Q: Which surface of the target, a GCN5-related N-acetyltransferase from Tistrella mobilis, does this nanobody cover?

The target sequence is: MLAGRLDGRLVASVMAGHDGHRGWLYYVAVDPTCRQQGLGTDIVTAGEDWLRRHGVRKVLLMIRETNTAVKAFYEKVGYQAVPRVVMEKWVSGETGHTNEPA

The starting nanobody is: QVQLVESGGGLVQAGGSLRLSCAASGFTVSKNAMRWYRQAPGKEREWVAAIYRSAGFTYYADSVKGRFTISRDNAKNTVYLQMNSLKPEDTAVYYCNVDILIRRGTSEEYWGQGTQVTVSA

Computed backbone of the complex, before any changes:
Amino acid sequence: MLAGRLDGRLVASVMAGHDGHRGWLYYVAVDPTCRQQGLGTDIVTAGEDWLRRHGVRKVLLMIRETNTAVKAFYEKVGYQAVPRVVMEKWVSGETGHTNEPA
Amino acid sequence: QVQLVESGGGLVQAGGSLRLSCAASGFTVSKNAMRWYRQAPGKEREWVAAIYRSAGFTYYADSVKGRFTISRDNAKNTVYLQMNSLKPEDTAVYYCNVDILIRRGTSEEYWGQGTQVTVSA
Repeated sequence: MLAGRLDGRLVASVMAGHDGHRGWLYYVAVDPTCRQQGLGTDIVTAGEDWLRRHGVRKVLLMIRETNTAVKAFYEKVGYQAVPRVVMEKWVSGETGHTNEPA
Repeated sequence: QVQLVESGGGLVQAGGSLRLSCAASGFTVSKNAMRWYRQAPGKEREWVAAIYRSAGFTYYADSVKGRFTISRDNAKNTVYLQMNSLKPEDTAVYYCNVDILIRRGTSEEYWGQGTQVTVSA
């Protein structure tokens, strides 16, 4: 996890992972009380740089289809939507759990 | 036309300090992630530091943490690397770097010509 700090205060974070070929961003968070513009763009770019330093050339993420605001954010950062089918299977009997983030 | 021009390198004794400058043209430094890399003779180019659009987001390689500081002056469209407590192993050509998004899904990478830093024992 990479942390973004202003005056020692945590204001943004990103979790990134890779398998040596493709990279993924998970759990991008920005403090909603911080009015500094560009925090989301900066923390995403830092995550991309971290992945690139680990040999990744393409970065992926998943967004719920109905979340048009988040889709627009990533498009502004330079991502493009690609048509893909996501397949999932519950391998443990969880109730109330959440899907893995994009 | 995107251009990066590094300056401020030179010869310094161990323990000394230097400040490198990267003057940018053809784009705005405050709207892009800016990075310093270095390459010692016979070695691969290695990442040193990065600064992002927020002035509070800076990151450093472990080998330079606490000794080097990246900063920028948006009015001069220039990025700096303040290097303190220099060691002979910091000897390298230092390069400024930017990726500029040219379309969705595609960026172009730009490098300066580099500036030589030599640290004598």

A: It covers a helix carrying the target's Asp42, Ala46, Asp49 and Arg52, the neighboring strands near the N-terminus, and a patch around Glu75 and Gly78. Numbering is sequential along each chain, with no antibody scheme. All structures and binding effects here are computed, not measured.

Q: What's the likely effect of Arg35Thr in the binder's CDR1?

A: Likely a loss in binding. Arg35 rests against the target's Asp49 and forms a salt bridge with it, while threonine, short and uncharged, makes no lasting contact. Binder residues Phe57, Leu101 and Arg104 also lose some packing, suggesting that the bridge steadies the wider interface. The starting design remains the reference, the design each mutant is built on and compared with.

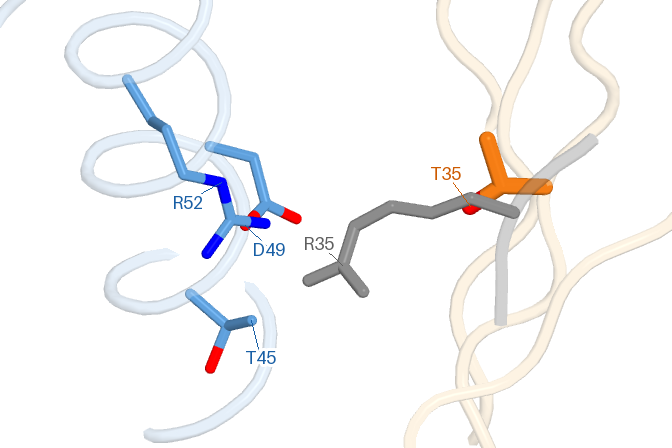
Arg35Thr beside the target's Thr45, Asp49 and Arg52, with the old side chain gray, the new one orange and target residues blue. Throughout, dashed lines are the polar contacts of just the one model drawn; the description keeps to bonds found in a majority of the models.

Q: Would Arg35His be a step backward for this binder?

A: Yes, predicted binding worsens sharply, and the mutant has no reliable docked position. Histidine is shorter than arginine and mostly neutral, so it probably cannot replace the bridge to the target's Asp49. Arg35 stays.

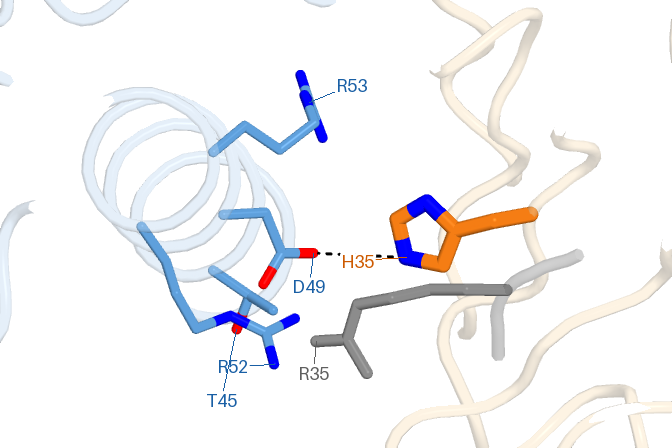
Arg35His with the target's Thr45, Asp49, Arg52 and Arg53.

Q: True or false: Tyr52Leu, in CDR2, would outperform the reference.

A: False, it is predicted to underperform. The binder's Tyr52 lies along the target's Asp42, Thr45, Ala46 and Asp49, hydrogen bonding to Asp49. Leucine keeps the rest of that packing but loses Asp49, and the binder's Phe57 slips off the target's Arg5. Tyrosine's reach and hydroxyl seem to matter, and it stays.

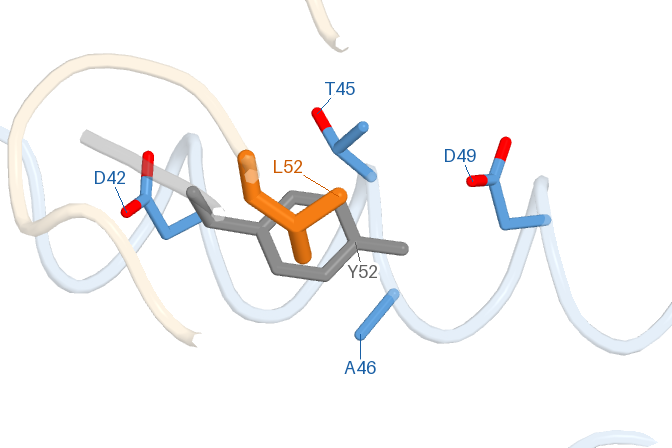
Tyr52Leu with the target's Asp42, Thr45, Ala46 and Asp49.

Q: Is Gly56Tyr, in CDR2, deleterious to binding?

A: No; it is predicted to be advantageous. Glycine makes no stable contact, whereas tyrosine lies against the target's Leu6. The binder's Ser54 also gains a hydrogen bond to the target's Asp42, though Phe57 loses touch with the target's Arg5. Covering a hydrophobic leucine plausibly helps, and this mutant becomes the reference.

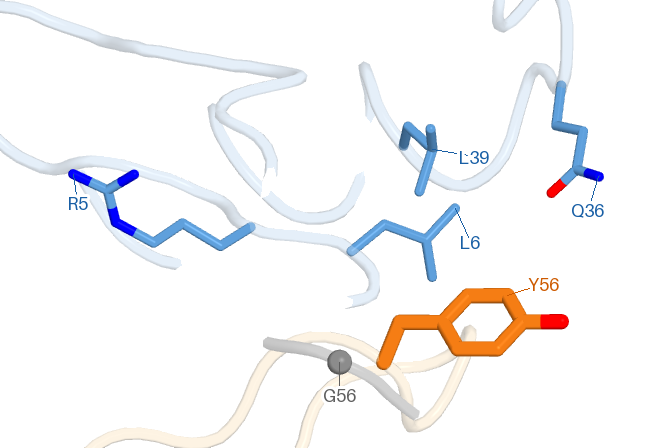
Gly56Tyr with the target's Arg5, Leu6, Gln36 and Leu39.

Q: How does Arg104Lys, in CDR3, compare with the reference in affinity?

A: It matches the reference closely in the predictions. Arg104 rests on the target's Glu75, Tyr79 and Gln80, with a salt bridge to Glu75. Lysine only grazes that patch, while the binder's Tyr56 picks up the target's Gln37 and Leu39. The bridge may contribute little, or the new packing may offset its loss. The reference is unchanged.

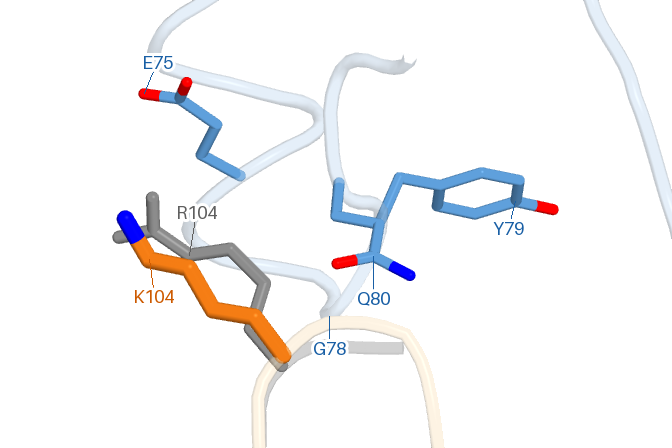
Arg104Lys with the target's Glu75, Gly78, Tyr79 and Gln80.

Q: Is the interaction likely to be reinforced by Arg104Pro?

A: No, it is likely left as is. Proline gives up the salt bridge and just brushes the target's Gly78 and Gln80, while the binder's Tyr56 again reaches the target's Leu39. A tie without any positive charge suggests that this position is tolerant. The mutation is not kept.

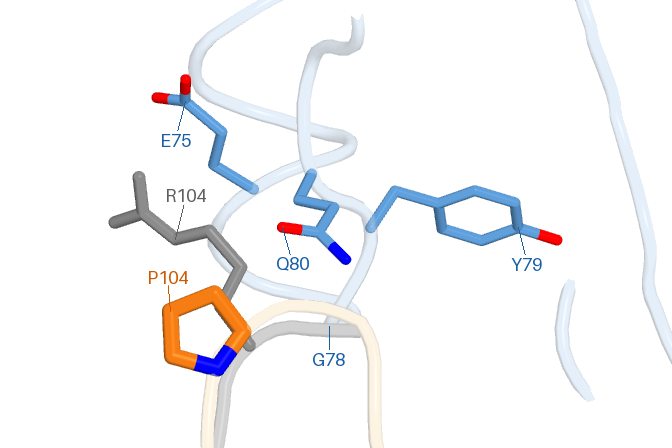
Arg104Pro with the target's Glu75, Gly78, Tyr79 and Gln80.

Q: What's the likely effect of Ser54Thr+Asp99Gln, in CDR2 and CDR3?

A: Likely a gain in binding. Thr54 preserves serine's backbone and side-chain hydrogen bonds to the target's Asp42 and, larger by a methyl group, adds packing on Gly38 and Asp42. Gln99 trades a salt bridge with the target's Arg52 for a hydrogen bond and packing, and removes a negative charge from the vicinity of the target's Asp49. The binder's Tyr56 also gains contact with the target's Leu39. Neither mutation appears alone, so the credit cannot be divided. Both enter the reference.

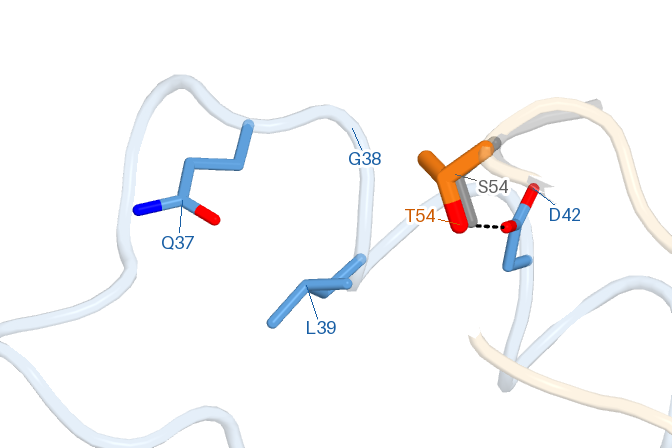
Ser54Thr with the target's Gln37, Gly38, Leu39 and Asp42.

Q: Would Tyr56Trp be a step backward?

A: No, more like standing still in the predictions. Both rings lie on the target's Leu6 and Leu39, and the larger one finds no new partner. The reference keeps Tyr56.

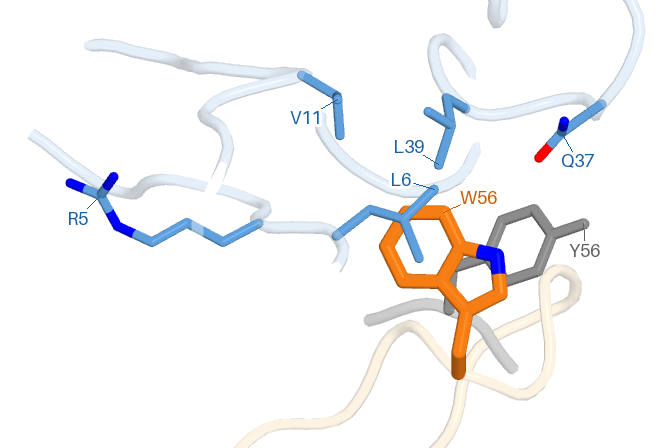
Tyr56Trp with the target's Arg5, Leu6, Val11, Gln37 and Leu39.

Q: True or false: Tyr52Arg would outperform the reference.

A: False, it is predicted to underperform badly, with no trustworthy binding arrangement. A positive charge might seem suited to the target's Asp42 and Asp49, but tyrosine also covers Thr45 and Ala46 between them. A flexible, charged chain probably fits there less well than a flat ring. Tyr52 stays.

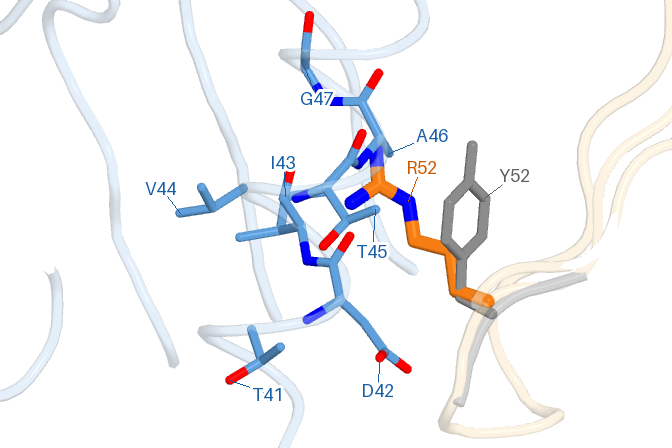
Tyr52Arg, laid onto the earlier design's pose, with the target's helix from Thr41 to Gly47.

Q: Is Arg35Lys deleterious to binding?

A: No, it is predicted to be neutral. Lysine reproduces arginine's packing and salt bridge with the target's Asp49, and likewise sits near the positive Arg52 of the target. Given threonine and histidine, the requirement looks like length plus positive charge. The reference keeps arginine.

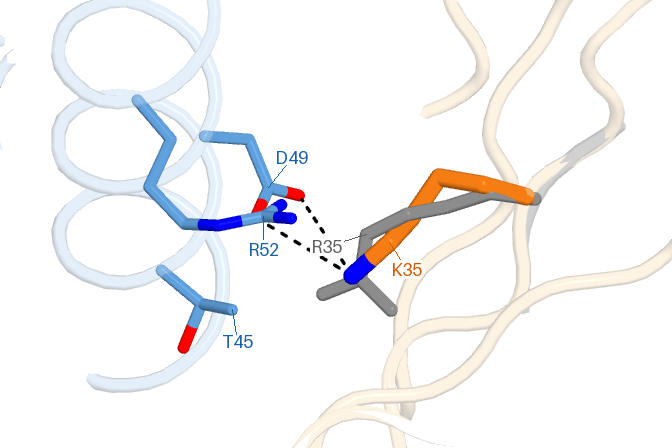
Arg35Lys with the target's Thr45, Asp49 and Arg52.

Q: How does Val29Ile, in CDR1, compare with the reference?

A: Its predicted affinity is about the same. Neither side chain makes lasting contact with the target, so the extra carbon has nothing there to engage. Val29 stays.

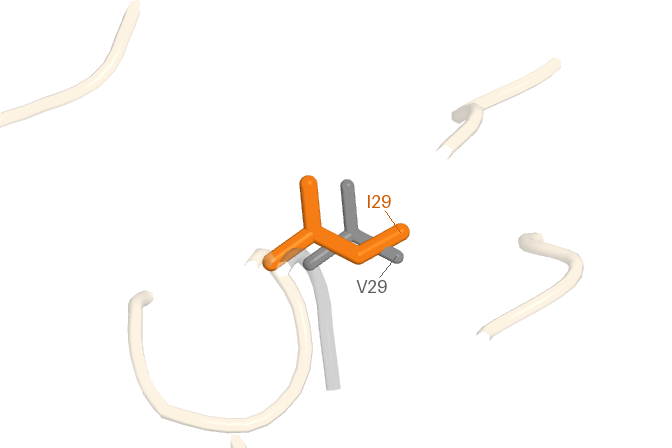
Val29Ile, with no target residue close enough to be drawn.

Q: Is the interaction likely to be reinforced by Leu101Ile, in CDR3?

A: No, it is likely left as is. Leucine rests on the target's Gly78, and isoleucine touches Val77 as well, but the binder's Arg104 loses the target's Tyr79. These similar hydrophobic side chains seem interchangeable, and Leu101 remains.

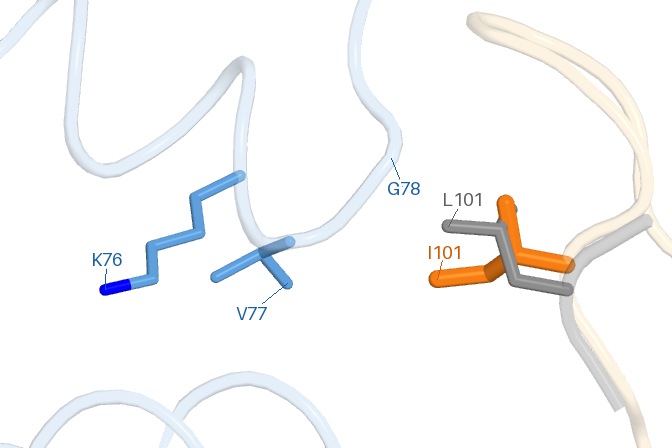
Leu101Ile with the target's Lys76, Val77 and Gly78.

Q: What's the likely effect of Tyr52Lys+Gln99Asp?

A: Likely a large loss in binding, and the mutant cannot be placed on the target with confidence. It removes both the tyrosine that bonds to the target's Asp49 and the glutamine that bonds to the target's Arg52. Earlier designs dock with Asp99, and Tyr52Arg alone is very damaging, so lysine is the likelier cause, though this pair cannot establish that. Neither is kept.

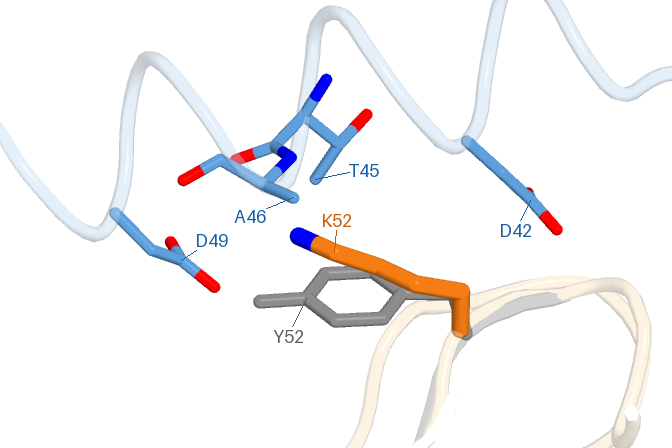
Tyr52Lys, laid onto the earlier design's pose, with the target's Asp42, Thr45, Ala46 and Asp49.

Q: Would Tyr56Met be a step backward?

A: No, predicted binding holds about level. Methionine covers the target's Leu6 and Leu39 as tyrosine does, suggesting that this spot needs hydrophobic contact but not a ring. The reference is unchanged.

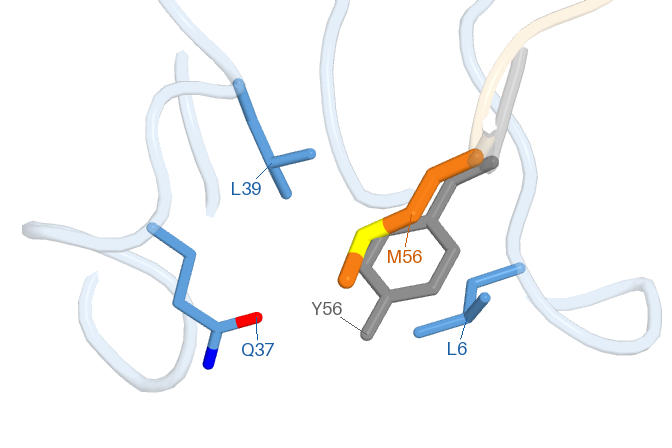
Tyr56Met with the target's Leu6, Gln37 and Leu39.

Q: True or false: Arg35Met+Arg53Lys, in CDR1 and CDR2, would outperform the reference.

A: False, it is predicted to fall far short. Methionine still touches the target's Asp49 but cannot form the salt bridge. Lys53, like the binder's original arginine, rests on the target's Thr41 and keeps a backbone hydrogen bond to Asp42. The binder's Tyr56 loses the target's Leu39. The missing charge at 35 is the more plausible cause, although Arg53Lys never appears alone. Both are dropped.

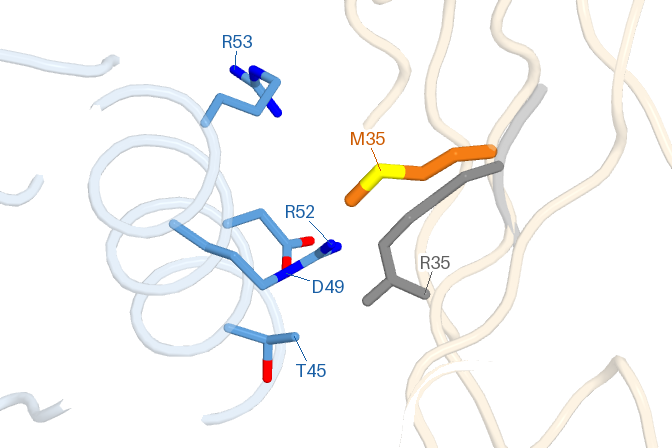
Arg35Met with the target's Thr45, Asp49, Arg52 and Arg53.

Q: Is Arg35Glu+Arg53Asn deleterious to binding?

A: Yes, it is predicted to be severely deleterious. Glu35 forms salt bridges with the target's Arg52 and Arg53 but puts a negative charge beside Asp49. Asn53 retains the backbone bond to the target's Asp42 and loses the packing on Thr41. The target's Arg52 also exchanges its hydrogen bond with the binder's Gln99 for one with the binder's Tyr37. Either mutation may contribute, but the new bridges apparently do not repay the losses. Neither is kept.

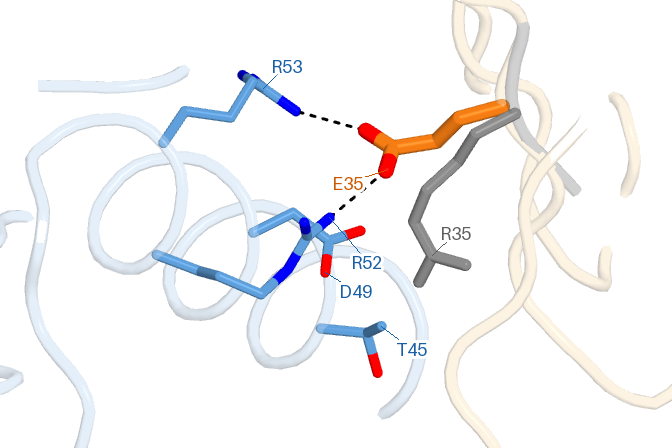
Arg35Glu with the target's Thr45, Asp49, Arg52 and Arg53.

Q: How does Tyr56Ile compare with the reference in affinity?

A: It is predicted to outperform the reference, and replaces it. Isoleucine touches the target's Leu6 and Leu39, as tyrosine, tryptophan and methionine do, so the contacts do not explain its advantage. Its compact, branched shape may simply fit those leucines better.

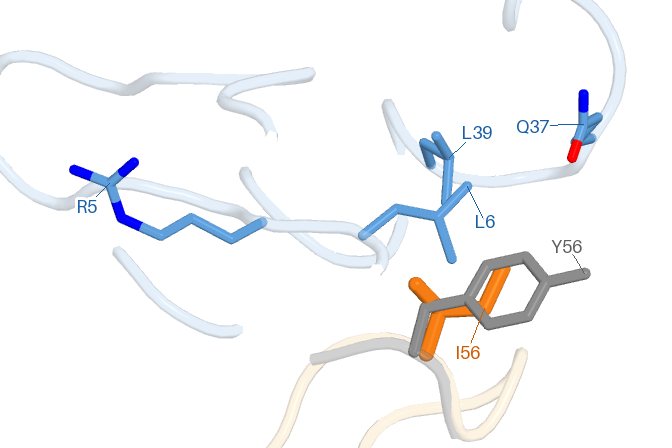
Tyr56Ile with the target's Arg5, Leu6, Gln37 and Leu39.

Q: Which design comes out best overall?

A: The one carrying Ser54Thr+Gly56Ile+Asp99Gln. It is predicted to bind far better than the starting nanobody, and its interface is modelled with confidence.

Its sequence is: QVQLVESGGGLVQAGGSLRLSCAASGFTVSKNAMRWYRQAPGKEREWVAAIYRTAIFTYYADSVKGRFTISRDNAKNTVYLQMNSLKPEDTAVYYCNVQILIRRGTSEEYWGQGTQVTVSA

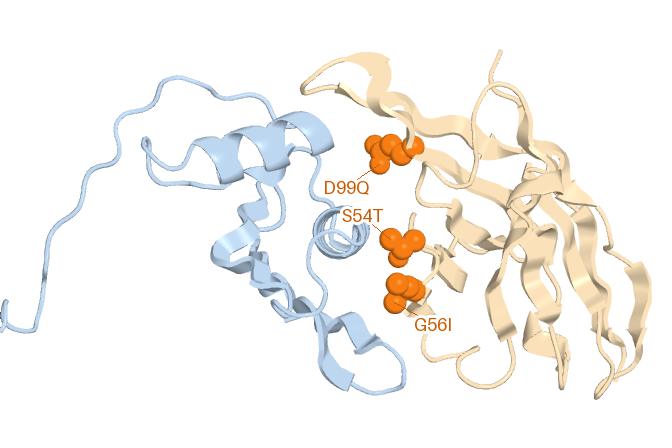
The final complex, with the target pale blue, the binder pale orange and side chains that differ from the start as orange spheres.

Q: What does this target want from a binder?

A: The predictions favor a firm hold on the target's Asp49, through a long positive side chain at binder position 35, arginine or lysine, and a tyrosine at 52 that lies along the helix and supplies a hydrogen bond. They favor a hydrophobic side chain at 56 over the target's Leu6 and Leu39, with isoleucine the best of those tried. They also favor, as a pair, Thr54 against the target's Asp42 and neutral Gln99 against the target's Arg52.

The binder's Phe57 sits between the target's strands and helix, Trp47 rests on the target's Arg53, Tyr59 and Gly105 bond to the target's backbone, and Glu109 bridges to the target's Arg52. None of these is varied, so their importance is inferred from contacts alone. Binder positions 29, 101 and 104 tolerate the substitutions tried, without predicted gain.

The predictions disfavor short, uncharged or acidic side chains at 35, leucine or a positive charge at 52, and a bare glycine at 56.